Q: One loop of this target holds out an arginine with a lysine right behind it, an unusual thing to build a binder around. The target is a DUF306 domain-containing protein from Algibacter, perhaps one domain of it: MKILSTLLFAMLVITSCGNKPNAEKLSGEFHIISLDQNSELPKNLTITFDAETKKISGFSGCNNFFGSFTVTDGVLQFGQMGSTRKMCAGDANKIETEMLQMLSKVNTFSFENDTLNLKVDDAILLKAKK
The starting binder is an antibody Fv, with each chain numbered sequentially: VH: QVQLQESGPGLVAPSQSLSITCTVSGFSLTSYIVNWVRQPPGKGLEWLGMIDAYGIIDYNSALKSRLSISKDNSKSQVFLKMNSLHTDDTARYYCAREPDSAMDYWGQGTTLTVSS VL: DIVLTQSPASLSASVGETVTITCRASGNIFNLVAWYQQKQGKSPQLLVYYADNLEDGVPSRFSGSGSGTQYSLKINSLQPEDFGSYYCQHAVTDPVTFGGGTKLEIK

Modelled complex:
Amino acid sequence: MKILSTLLFAMLVITSCGNKPNAEKLSGEFHIISLDQNSELPKNLTITFDAETKKISGFSGCNNFFGSFTVTDGVLQFGQMGSTRKMCAGDANKIETEMLQMLSKVNTFSFENDTLNLKVDDAILLKAKK
Amino acid sequence: QVQLQESGPGLVAPSQSLSITCTVSGFSLTSYIVNWVRQPPGKGLEWLGMIDAYGIIDYNSALKSRLSISKDNSKSQVFLKMNSLHTDDTARYYCAREPDSAMDYWGQGTTLTVSS
Amino acid sequence: DIVLTQSPASLSASVGETVTITCRASGNIFNLVAWYQQKQGKSPQLLVYYADNLEDGVPSRFSGSGSGTQYSLKINSLQPEDFGSYYCQHAVTDPVTFGGGTKLEIK
């Protein structure tokens, strides 16, 4: 009975270390190529992941945005975001609102070659490339 | 040429309401955020809230239940209302223009005294 | 809420000296720091935005610096008209907050 308790302690430590290979691929600057099937986008939409600090930053069409991300057991979540506060007209404001709303819904991700898919469950919300 | 000017009642009794008008010139309310900031006598600056170019409003959460911000773009006016006044609301009240993350033009401010 | 802590709360210095005022944020504010001067009885005036960009018309003896959670306003060759209070500010997240202020007294 005492031996099983000791082995469970060792197994718990080992299992906490083994499940993070995908978070390390979330690194560097990605350029947004589609928002929910819309691929007619400004070329300068970006999200940059800092894998060491778990910070994000980017450009959403009018403003720069900043935040954090976590990956726990394959669940990707962005924290509350801060931003610059420029007022832009026309399509830039609409694209910014759409992109930031989609980022807030993201709960997982996948890679297809060098394409990052940011997803809610099985649905792709954003696609991005380096 | 950019100017902001606050006007308000000056002296108000406790439990009453405050209404302050910020009249702007030299820029359009459809292009800039306007912030409300207050300063109690001898104390620092406290942000109250803002209204953006699209009419979206944000409030200081500690005061949100008592505050209302609105604007009339055609009159170049921004409005601040505060209900249920306390003596602690005694302060100079400013409106300030924000192009991006900093307030580049401020009104002269209007003093509110809350006293029985 | 991001809390901005200014130090010192008050400072005395002579004309011609160099002074530095610091602003520490409780979270990263991504260089989105503004600095204001307020002379007694006057409205605040913008000095610096984006941590290190000098507002037009502000003397070049003022400069801002910093990153992350640590920011500074430096005044080189202090002049008699620099007497007053100084505030840092961020607007990177809601709510907008100001530092507690630094009162600069000239000897």
């Amino acid at each position: 009975m005492k031996i099983l308790s000791t082995l469970l302690f060792a197994m718990l430590v080992i299992t906490s270390c083994g499940n993070k290979p995908n978070a390390e691929k979330l690194s560097g600057e990605f350029h947004i190529i589609s928002l929910d099937q819309n691929s007619e986008l400004p070329k300068n939409l970006t999200i940059t992941f800092d894998a060491e600090t778990k910070k994000i930053s980017g450009f959403s069409g009018c403003n720069n945005f900043f935040g954090s991300f976590t990956v726990t057991d394959g669940v990707l979540q962005f924290g509350q975001m801060g931003s610059t506060r420029k007022m832009c007209a026309g399509d830039a404001n609409k694209i910014e609102t759409e992109m930031l709303q989609m980022l807030s819904k993201v709960n997982t991700f996948s890679f297809e070659n060098d394409t990052l898919n940011l997803k809610v469950d099985d649905a792709i919300l954003l696609k991005a490339k380096k | 040429q950019v100017q902001l000017q606050e006007s308000g009642p000056g002296l108000v009794a406790p439990s009453q309401s405050l209404s302050i008008t910020c009249t702007v010139s030299g820029f359009s309310l459809t292009s800039y955020i306007v912030n409300w900031v207050r300063q109690p006598p001898g104390k620092g600056l406290e942000w109250l809230g803002m209204i953006d170019a699209y009419g979206i409003i944000d409030y200081n959460s500690a005061l949100k239940s008592r505050l209302s911000i609105s604007k009339d773009n055609s009159k170049s006016q921004v409005f601040l209302k505060m209900n249920s006044l306390h003596t602690d609301d005694t302060a100079r009240y400013y409106c300030a223009r924000e192009p991006d993350s900093a307030m580049d033009y401020w009104g002269q401010g209007t003093t509110l005294t809350v006293s029985s | 809420d991001i809390v901005l802590t200014q130090s010192p709360a008050s400072l005395s210095a002579s004309v011609g000296e160099t002074v530095t005022i610091t602003c520490r944020a409780s979270g990263n504010i991504f260089n989105l720091v503004a600095w204001y001067q307020q002379k007694q009885g006057k409205s605040p005036q913008l000095l610096v935005y984006y941590a290190d960009n000098l507002e037009d018309g502000v003397p070049s003896r003022f400069s801002g610096s910093g990153s992350g959670t640590q920011y500074s306003l430096k005044i080189n060759s202090l002049q008699p008209e620099d007497f007053g209070s100084y505030y840092c500010q961020h607007a990177v997240t809601d709510p907008v907050t100001f530092g507690g202020g630094t009162k600069l007294e000239i000897k």
What holds the two together?

A: The arginine, R85, sits at the centre. VH E98 and VL D94 form salt bridges with it, and the side chain of VH D100 H-bonds to its backbone while packing on R85 and K86. To one side, VH I33, D52, A53 and Y54 pack on the target's M87. To the other, VL F30 packs on F66, VL L32 on T84 and VL V92 on G82. The structures are modelled, and every "stronger" or "weaker" here rests on a computed judgement of the interface, not a measurement. Whether any design really binds is unknown. Each variant is built on the incumbent, the best design so far, and its mutations are kept only if it is predicted to do better.

Q: Take VH I33M/D52V/D100Y with VL V96E. I33 packs on R85 and M87, D52 on M87, and D100 holds R85 and K86; V96 only grazes R85. Does this make the binder a better binder?

A: No, a far worse one, by prediction. The model settles on no reliable placement, so the new contacts can't be read. One likely factor is D100Y, which removes a negative charge from beside two basic residues.

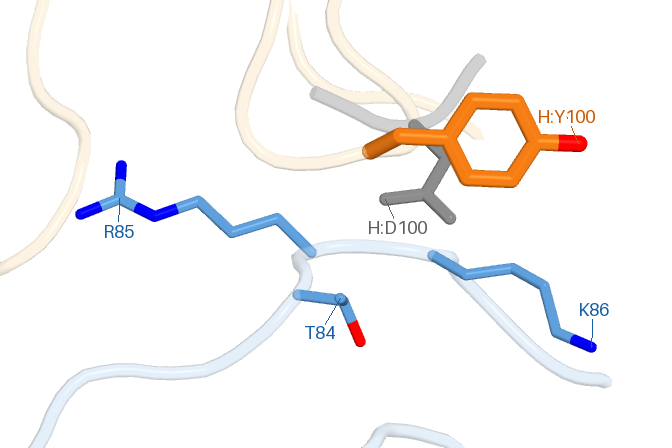
VH D100Y near the target's T84, R85 and K86, with the old side chain in gray, the new one in orange and the target in blue. Only one of the repeated predictions is pictured each time, with dashes for its possible hydrogen bonds; the text goes by what most predictions agree on, which may be fewer bonds.

Q: Now VH Y54V/D100L with VL F30P/D94S. Y54 packs on M87 and N93 and H-bonds to the backbone of C88; D100 holds R85 and K86; F30 packs on F66; D94 forms a salt bridge with R85. Is this variant a stronger or weaker binder than the incumbent?

A: Much weaker, according to the prediction. Again no dependable pose emerges. D100L puts a greasy side chain where an acid faces R85 and K86, which probably hurts, though four mutations share the blame.

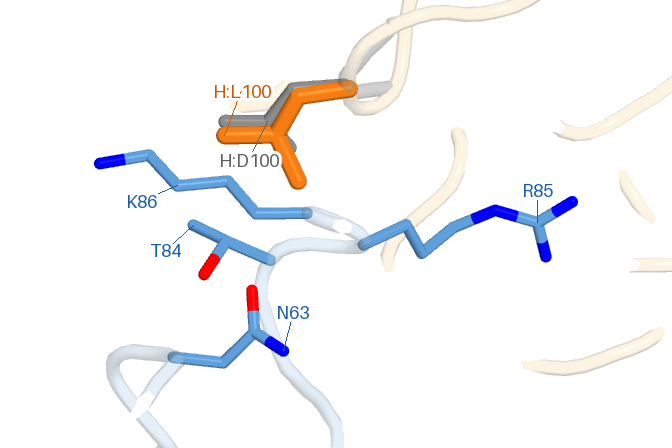
VH D100L, laid onto the earlier design's pose, near the target's T84, R85 and K86.

Q: What about VH Y32W/D52G/D100S with VL L32Q? Y32 brushes M87, D52 packs on it, D100 holds R85 and K86, and VL L32 packs on T84. What is this likely to do to binding?

A: Likely diminish it badly, the model suggests, and the binding mode is too uncertain to describe. Serine at 100 stays polar but is smaller and uncharged, so lost attraction to the basic pair is a plausible cause.

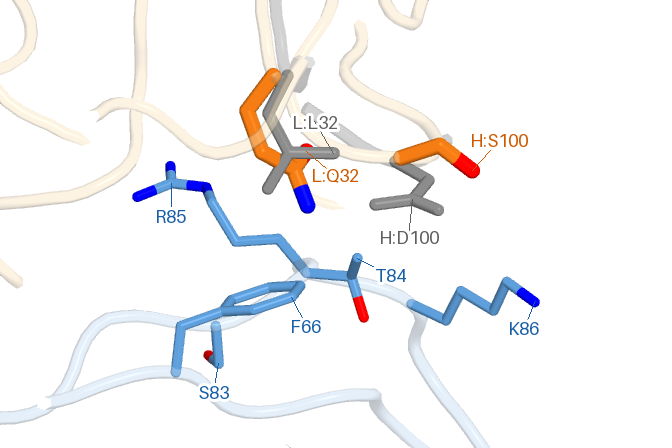
VH D100S and VL L32Q, laid onto the earlier design's pose, near the target's F66, T84, R85 and K86.

Q: Consider VH I33V/P99R with VL F30I. I33 packs on R85 and M87, P99 lightly touches R85, K86 and M87, and F30 packs on F66. Does this make a better binder?

A: No, the prediction is a far worse one, with no trustworthy arrangement at the interface. P99R brings a positive charge towards R85 and K86, so repulsion may contribute.

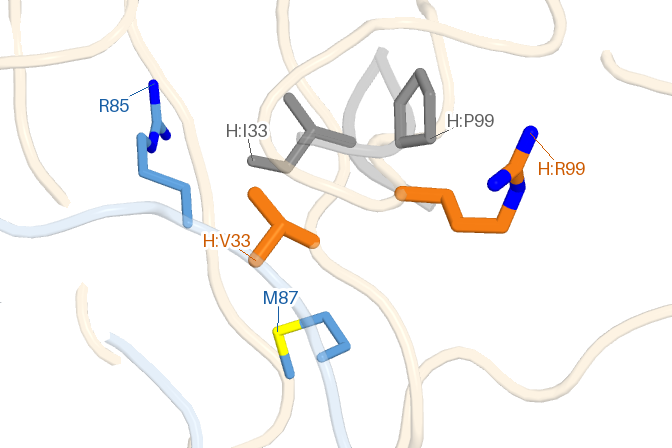
VH P99R and I33V near the target's R85 and M87.

Q: Try VH Y32F/Y54D with VL Y50F/V92I. Y32 grazes M87. Y54 packs on M87 and N93 and H-bonds to the backbone of C88. Y50 grazes T84 and K86. V92 packs on G82 and pairs backbone to backbone with S83. Stronger or weaker than the incumbent?

A: Weaker, as predicted, though here the pose can be read. I92 adds packing on F66 and keeps its other contacts, and F50 packs on T84. VH N35 and S101 gain H-bonds to R85, S101's to the backbone. Against that, F32 touches nothing steadily, D100 stops packing on R85, and D54 keeps only an H-bond to N93. Trading a large aromatic for a small acid at 54 is a plausible cost, but not an isolated one.

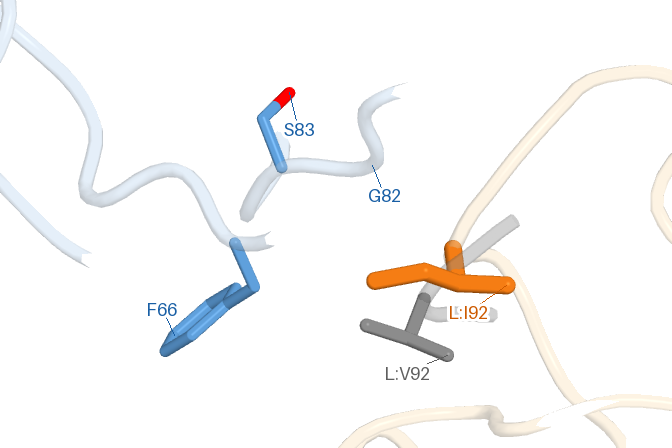
VL V92I near the target's F66, G82 and S83.

Q: Next, VH D52L/Y54H/D100G with VL V96F. D52 packs on M87, Y54 on M87 and N93 with its H-bond to C88, and D100 holds R85 and K86; V96 grazes R85. What is the likely effect on binding?

A: Likely a large loss, in the model's estimate, and the complex has no well-defined pose. Glycine at 100 has no side chain to offer R85 or K86, which may be part of the reason.

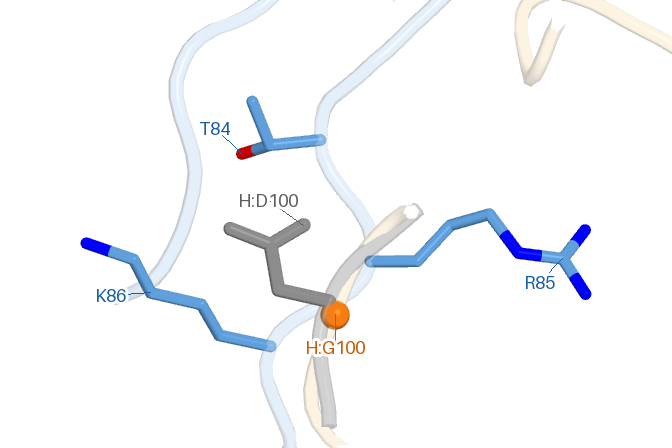
VH D100G, laid onto the earlier design's pose, near the target's T84, R85 and K86.

Q: How about VH A53Q/D100G/S101Y with VL Y50N? A53 packs on M87, D100 holds R85 and K86, S101 lightly touches T84 and R85, and Y50 grazes T84 and K86. Does this improve the binder?

A: No, it is predicted to be far worse, and the new side chains can't be placed with confidence. The missing acid at 100 is again a reasonable suspect, but the other three mutations can't be cleared.

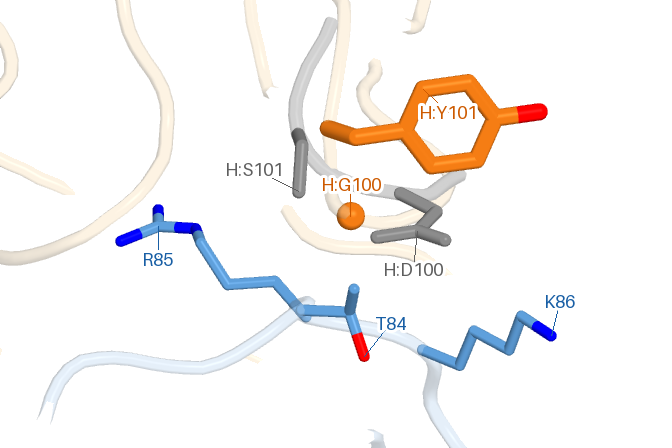
VH D100G and S101Y, laid onto the earlier design's pose, near the target's T84, R85 and K86.

Q: Take VH Y54P/S101R with VL F30L/Y50K. Y54 packs on M87 and N93 and H-bonds to C88, S101 grazes T84 and R85, F30 packs on F66, and Y50 grazes T84 and K86. Is this stronger or weaker than the incumbent?

A: Weaker by a wide margin, the prediction says, with no settled pose to inspect. S101R and Y50K both add positive charge near a positively charged patch, so repulsion is a likely contributor.

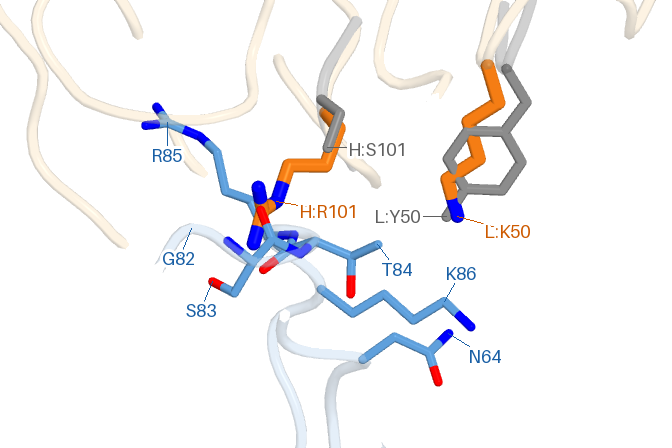
VH S101R and VL Y50K, laid onto the earlier design's pose, near the target's T84, R85 and K86.

Q: Now VH I33Q/Y54D with VL L32Y. I33 packs on R85 and M87, Y54 on M87 and N93 with its H-bond to C88, and VL L32 on T84. What is this likely to do to binding?

A: Likely diminish it strongly, on the model's reading, and the contacts stay unresolved. I33Q puts a polar side chain where a greasy one meets M87, which may weaken that side.

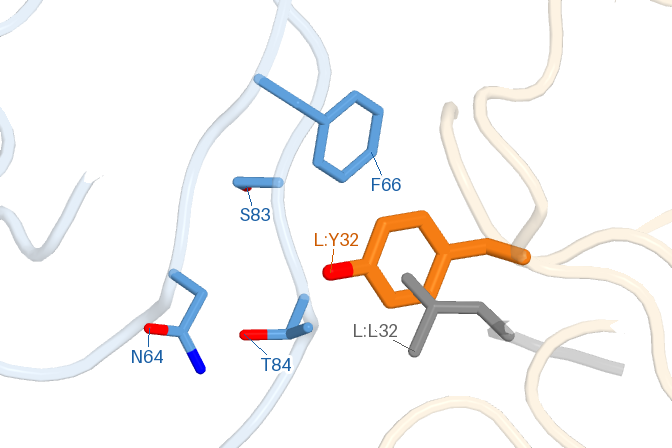
VL L32Y near the target's F66, S83 and T84.

Q: Consider VH S31D with VL F30W/V92F/V96L. S31 grazes M87, F30 packs on F66, V92 packs on G82 and pairs with the backbone of S83, and V96 grazes R85. Does this make a better binder?

A: Yes, it is predicted to, and it becomes the incumbent. W30 now packs on K55, F66 and G67; F92 packs on F66, M81 and G82 and keeps its S83 pairing; L96 packs on R85. D31 still only grazes M87. VH S101 gains an H-bond to the backbone of R85, VL Y50 packs on T84, and VL L32 shifts from T84 to F66. VL A91 stops packing on R85. The larger VL side chains probably cover more of the target, though no single mutation can claim the gain.

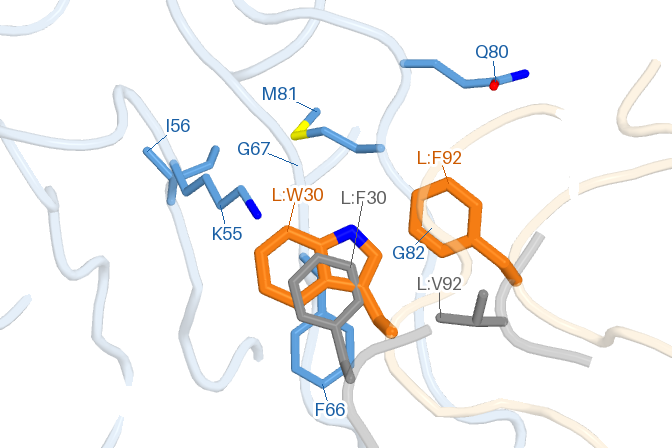
VL F30W and V92F near the target's K55, F66, G67, M81 and G82.

Q: On that design, try VH Y54W/S101D with VL T93S. Y54 packs on M87 and N93 and H-bonds to C88, S101 H-bonds to the backbone of R85, and T93 packs on Q80. Stronger or weaker?

A: Far weaker, by prediction. W54 still packs on M87 and N93 but loses the C88 H-bond, and S93 hardly meets Q80. D101 keeps its H-bond and packs on T84 and R85, yet E98 stops packing on R85, and D100 loses both its H-bond there and its packing on K86. A third acid so close to E98 and D100 may repel them.

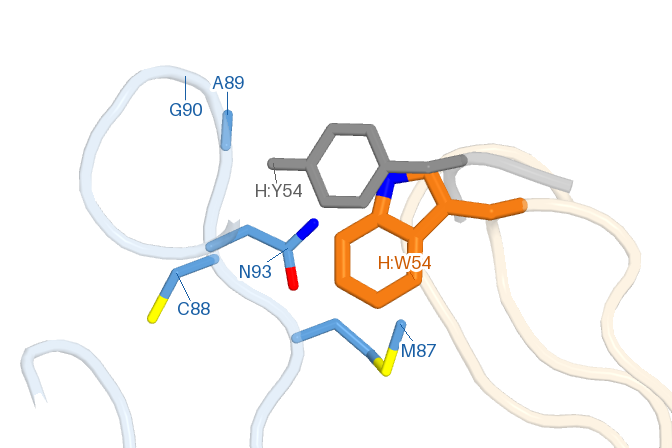
VH Y54W near the target's M87, C88 and N93.

Q: What about VH N35S/D52Q/E98D/S101K? N35 grazes R85, D52 packs on M87, E98 packs on R85 and forms a salt bridge with it, and S101 H-bonds to its backbone. What is the likely effect?

A: Likely a severe drop in binding, the model indicates, with no clear pose. E98D keeps the charge on a shorter side chain, while S101K adds a positive charge beside R85; the latter is the plainer suspect.

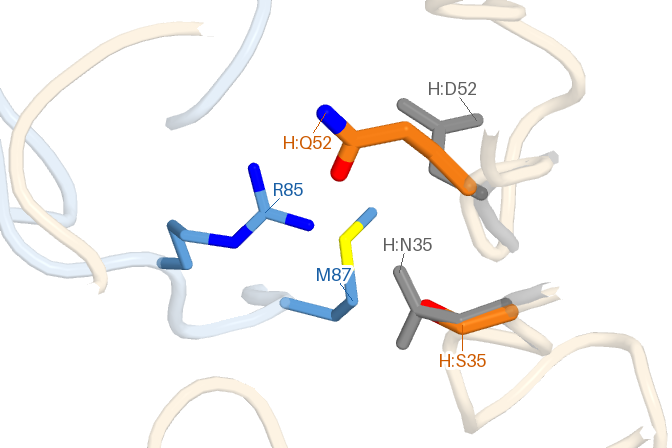
VH D52Q and N35S, laid onto the earlier design's pose, near the target's R85 and M87.

Q: Now VH Y54W/D100R with VL Y50I. Y54 packs on M87 and N93 and H-bonds to C88, D100 H-bonds to the backbone of R85 and packs on K86, and Y50 packs on T84. Does this make a better binder?

A: No, a much worse one is predicted, and the model can't fix how it would sit. D100R turns a negative charge positive beside R85 and K86, so repulsion probably plays a part.

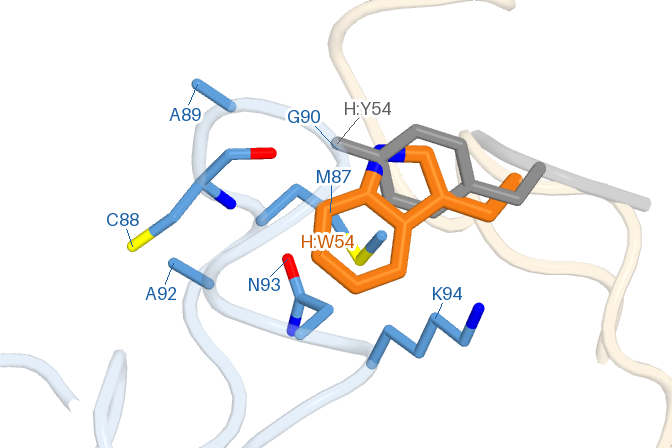
VH Y54W, laid onto the earlier design's pose, near the target's M87, C88, N93 and K94.

Q: Take VH D52G with VL T93I/D94N. D52 packs on M87, T93 packs on Q80, and D94 forms a salt bridge with R85. Is this stronger or weaker than the incumbent?

A: Stronger, the prediction says, so it takes over as the incumbent. I93 still packs on Q80, and N94 swaps the salt bridge for an H-bond to R85. G52 merely grazes M87, and VH Y54 loses both its packing on M87 and its C88 H-bond. The contacts don't explain the gain; on paper they look like a loss.

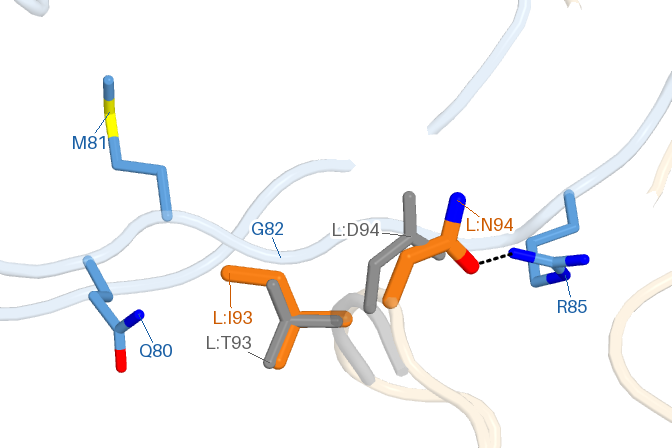
VL T93I and D94N near the target's Q80, G82 and R85.

Q: Try VH G52D with VL N31D/A91L. G52 grazes M87, N31 has no steady contact, and A91 lightly touches S83 and R85. What is this likely to do to binding?

A: Likely diminish it, as modelled. D52 packs on M87 again, and Y54 recovers its M87 and C88 contacts. D31 still touches nothing steadily. L91 packs on R85, but F92 loses its backbone pairing with S83, N94 its H-bond to R85, and L96 its packing there. The bulkier leucine may be crowding its neighbours.

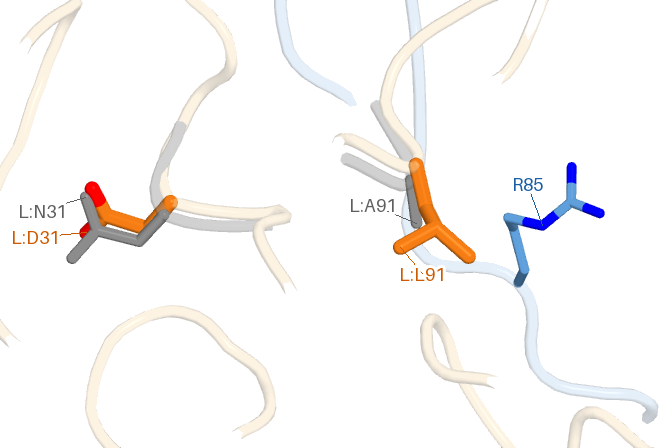
VL A91L and N31D near the target's R85.

Q: Consider VH E98L/P99R with VL Y50Q. E98 packs on R85 and forms a salt bridge with it, P99 grazes R85 and K86, and Y50 packs on T84. Does this improve the binder?

A: No, it is predicted to be far worse. L98 still packs on R85 but can't form the salt bridge, while R99 and Q50 find no steady contact. The backbones of VL A91 and F92 gain H-bonds to R85, but D100 and S101 lose theirs to its backbone, and D100 leaves K86. Swapping an acid for a neutral side chain next to R85 likely costs attraction.

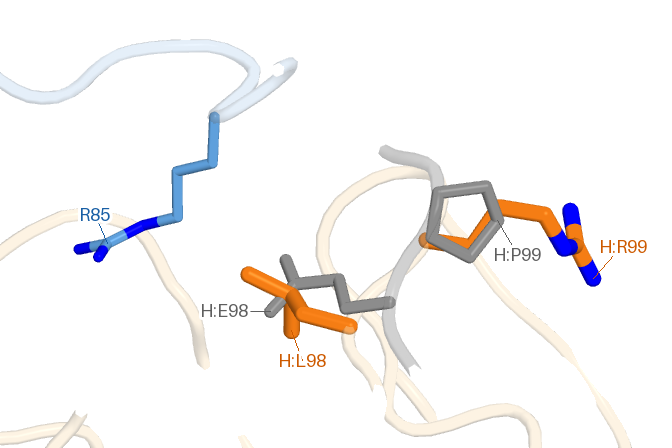
VH E98L and P99R near the target's R85.

Q: Which design is best overall?

A: The VH D52G/VL T93I/D94N variant, which also carries VH S31D and VL F30W/V92F/V96L. It is predicted to be far better than the start: VH: QVQLQESGPGLVAPSQSLSITCTVSGFSLTDYIVNWVRQPPGKGLEWLGMIGAYGIIDYNSALKSRLSISKDNSKSQVFLKMNSLHTDDTARYYCAREPDSAMDYWGQGTTLTVSS VL: DIVLTQSPASLSASVGETVTITCRASGNIWNLVAWYQQKQGKSPQLLVYYADNLEDGVPSRFSGSGSGTQYSLKINSLQPEDFGSYYCQHAFINPLTFGGGTKLEIK

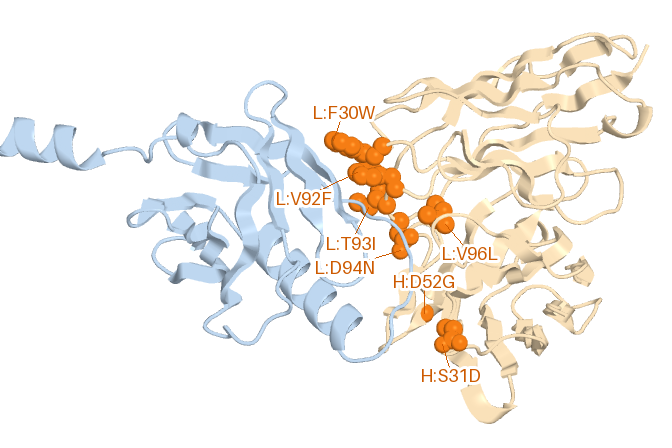
The whole final complex, with the target in pale blue, the binder in pale orange and the side chains that differ from the start as orange spheres.

Q: So what does this target want from a binder?

A: The predictions favor acids around R85. VH E98 pairs with its charge, and VH D100 holds its backbone and packs on K86; every variant that replaces either is predicted to be far worse, though always with other mutations. VH S101 is best left as a small serine, H-bonded to R85's backbone. Avoid new positive charge here: arginine at VH 99, 100 or 101, or lysine at VH 101 or VL 50, appears only in far weaker variants.

On the VL side, large hydrophobic side chains look favorable: W30 across K55, F66 and G67, F92 on F66, M81 and G82, I93 on Q80, and L96 on R85. At VL 94, asparagine's H-bond to R85 can stand in for a salt bridge. Keep VL L32 on F66, Y50 on T84, and a small residue at VL 91.

On the VH side, I33 and A53 suit M87, and no replacement of Y54, which ends up on K94, shows a gain. Glycine at VH 52 is the least certain lesson: it sits in the best design, but also in a far weaker variant. Since mutations arrive together, these are leanings to test singly, not rules.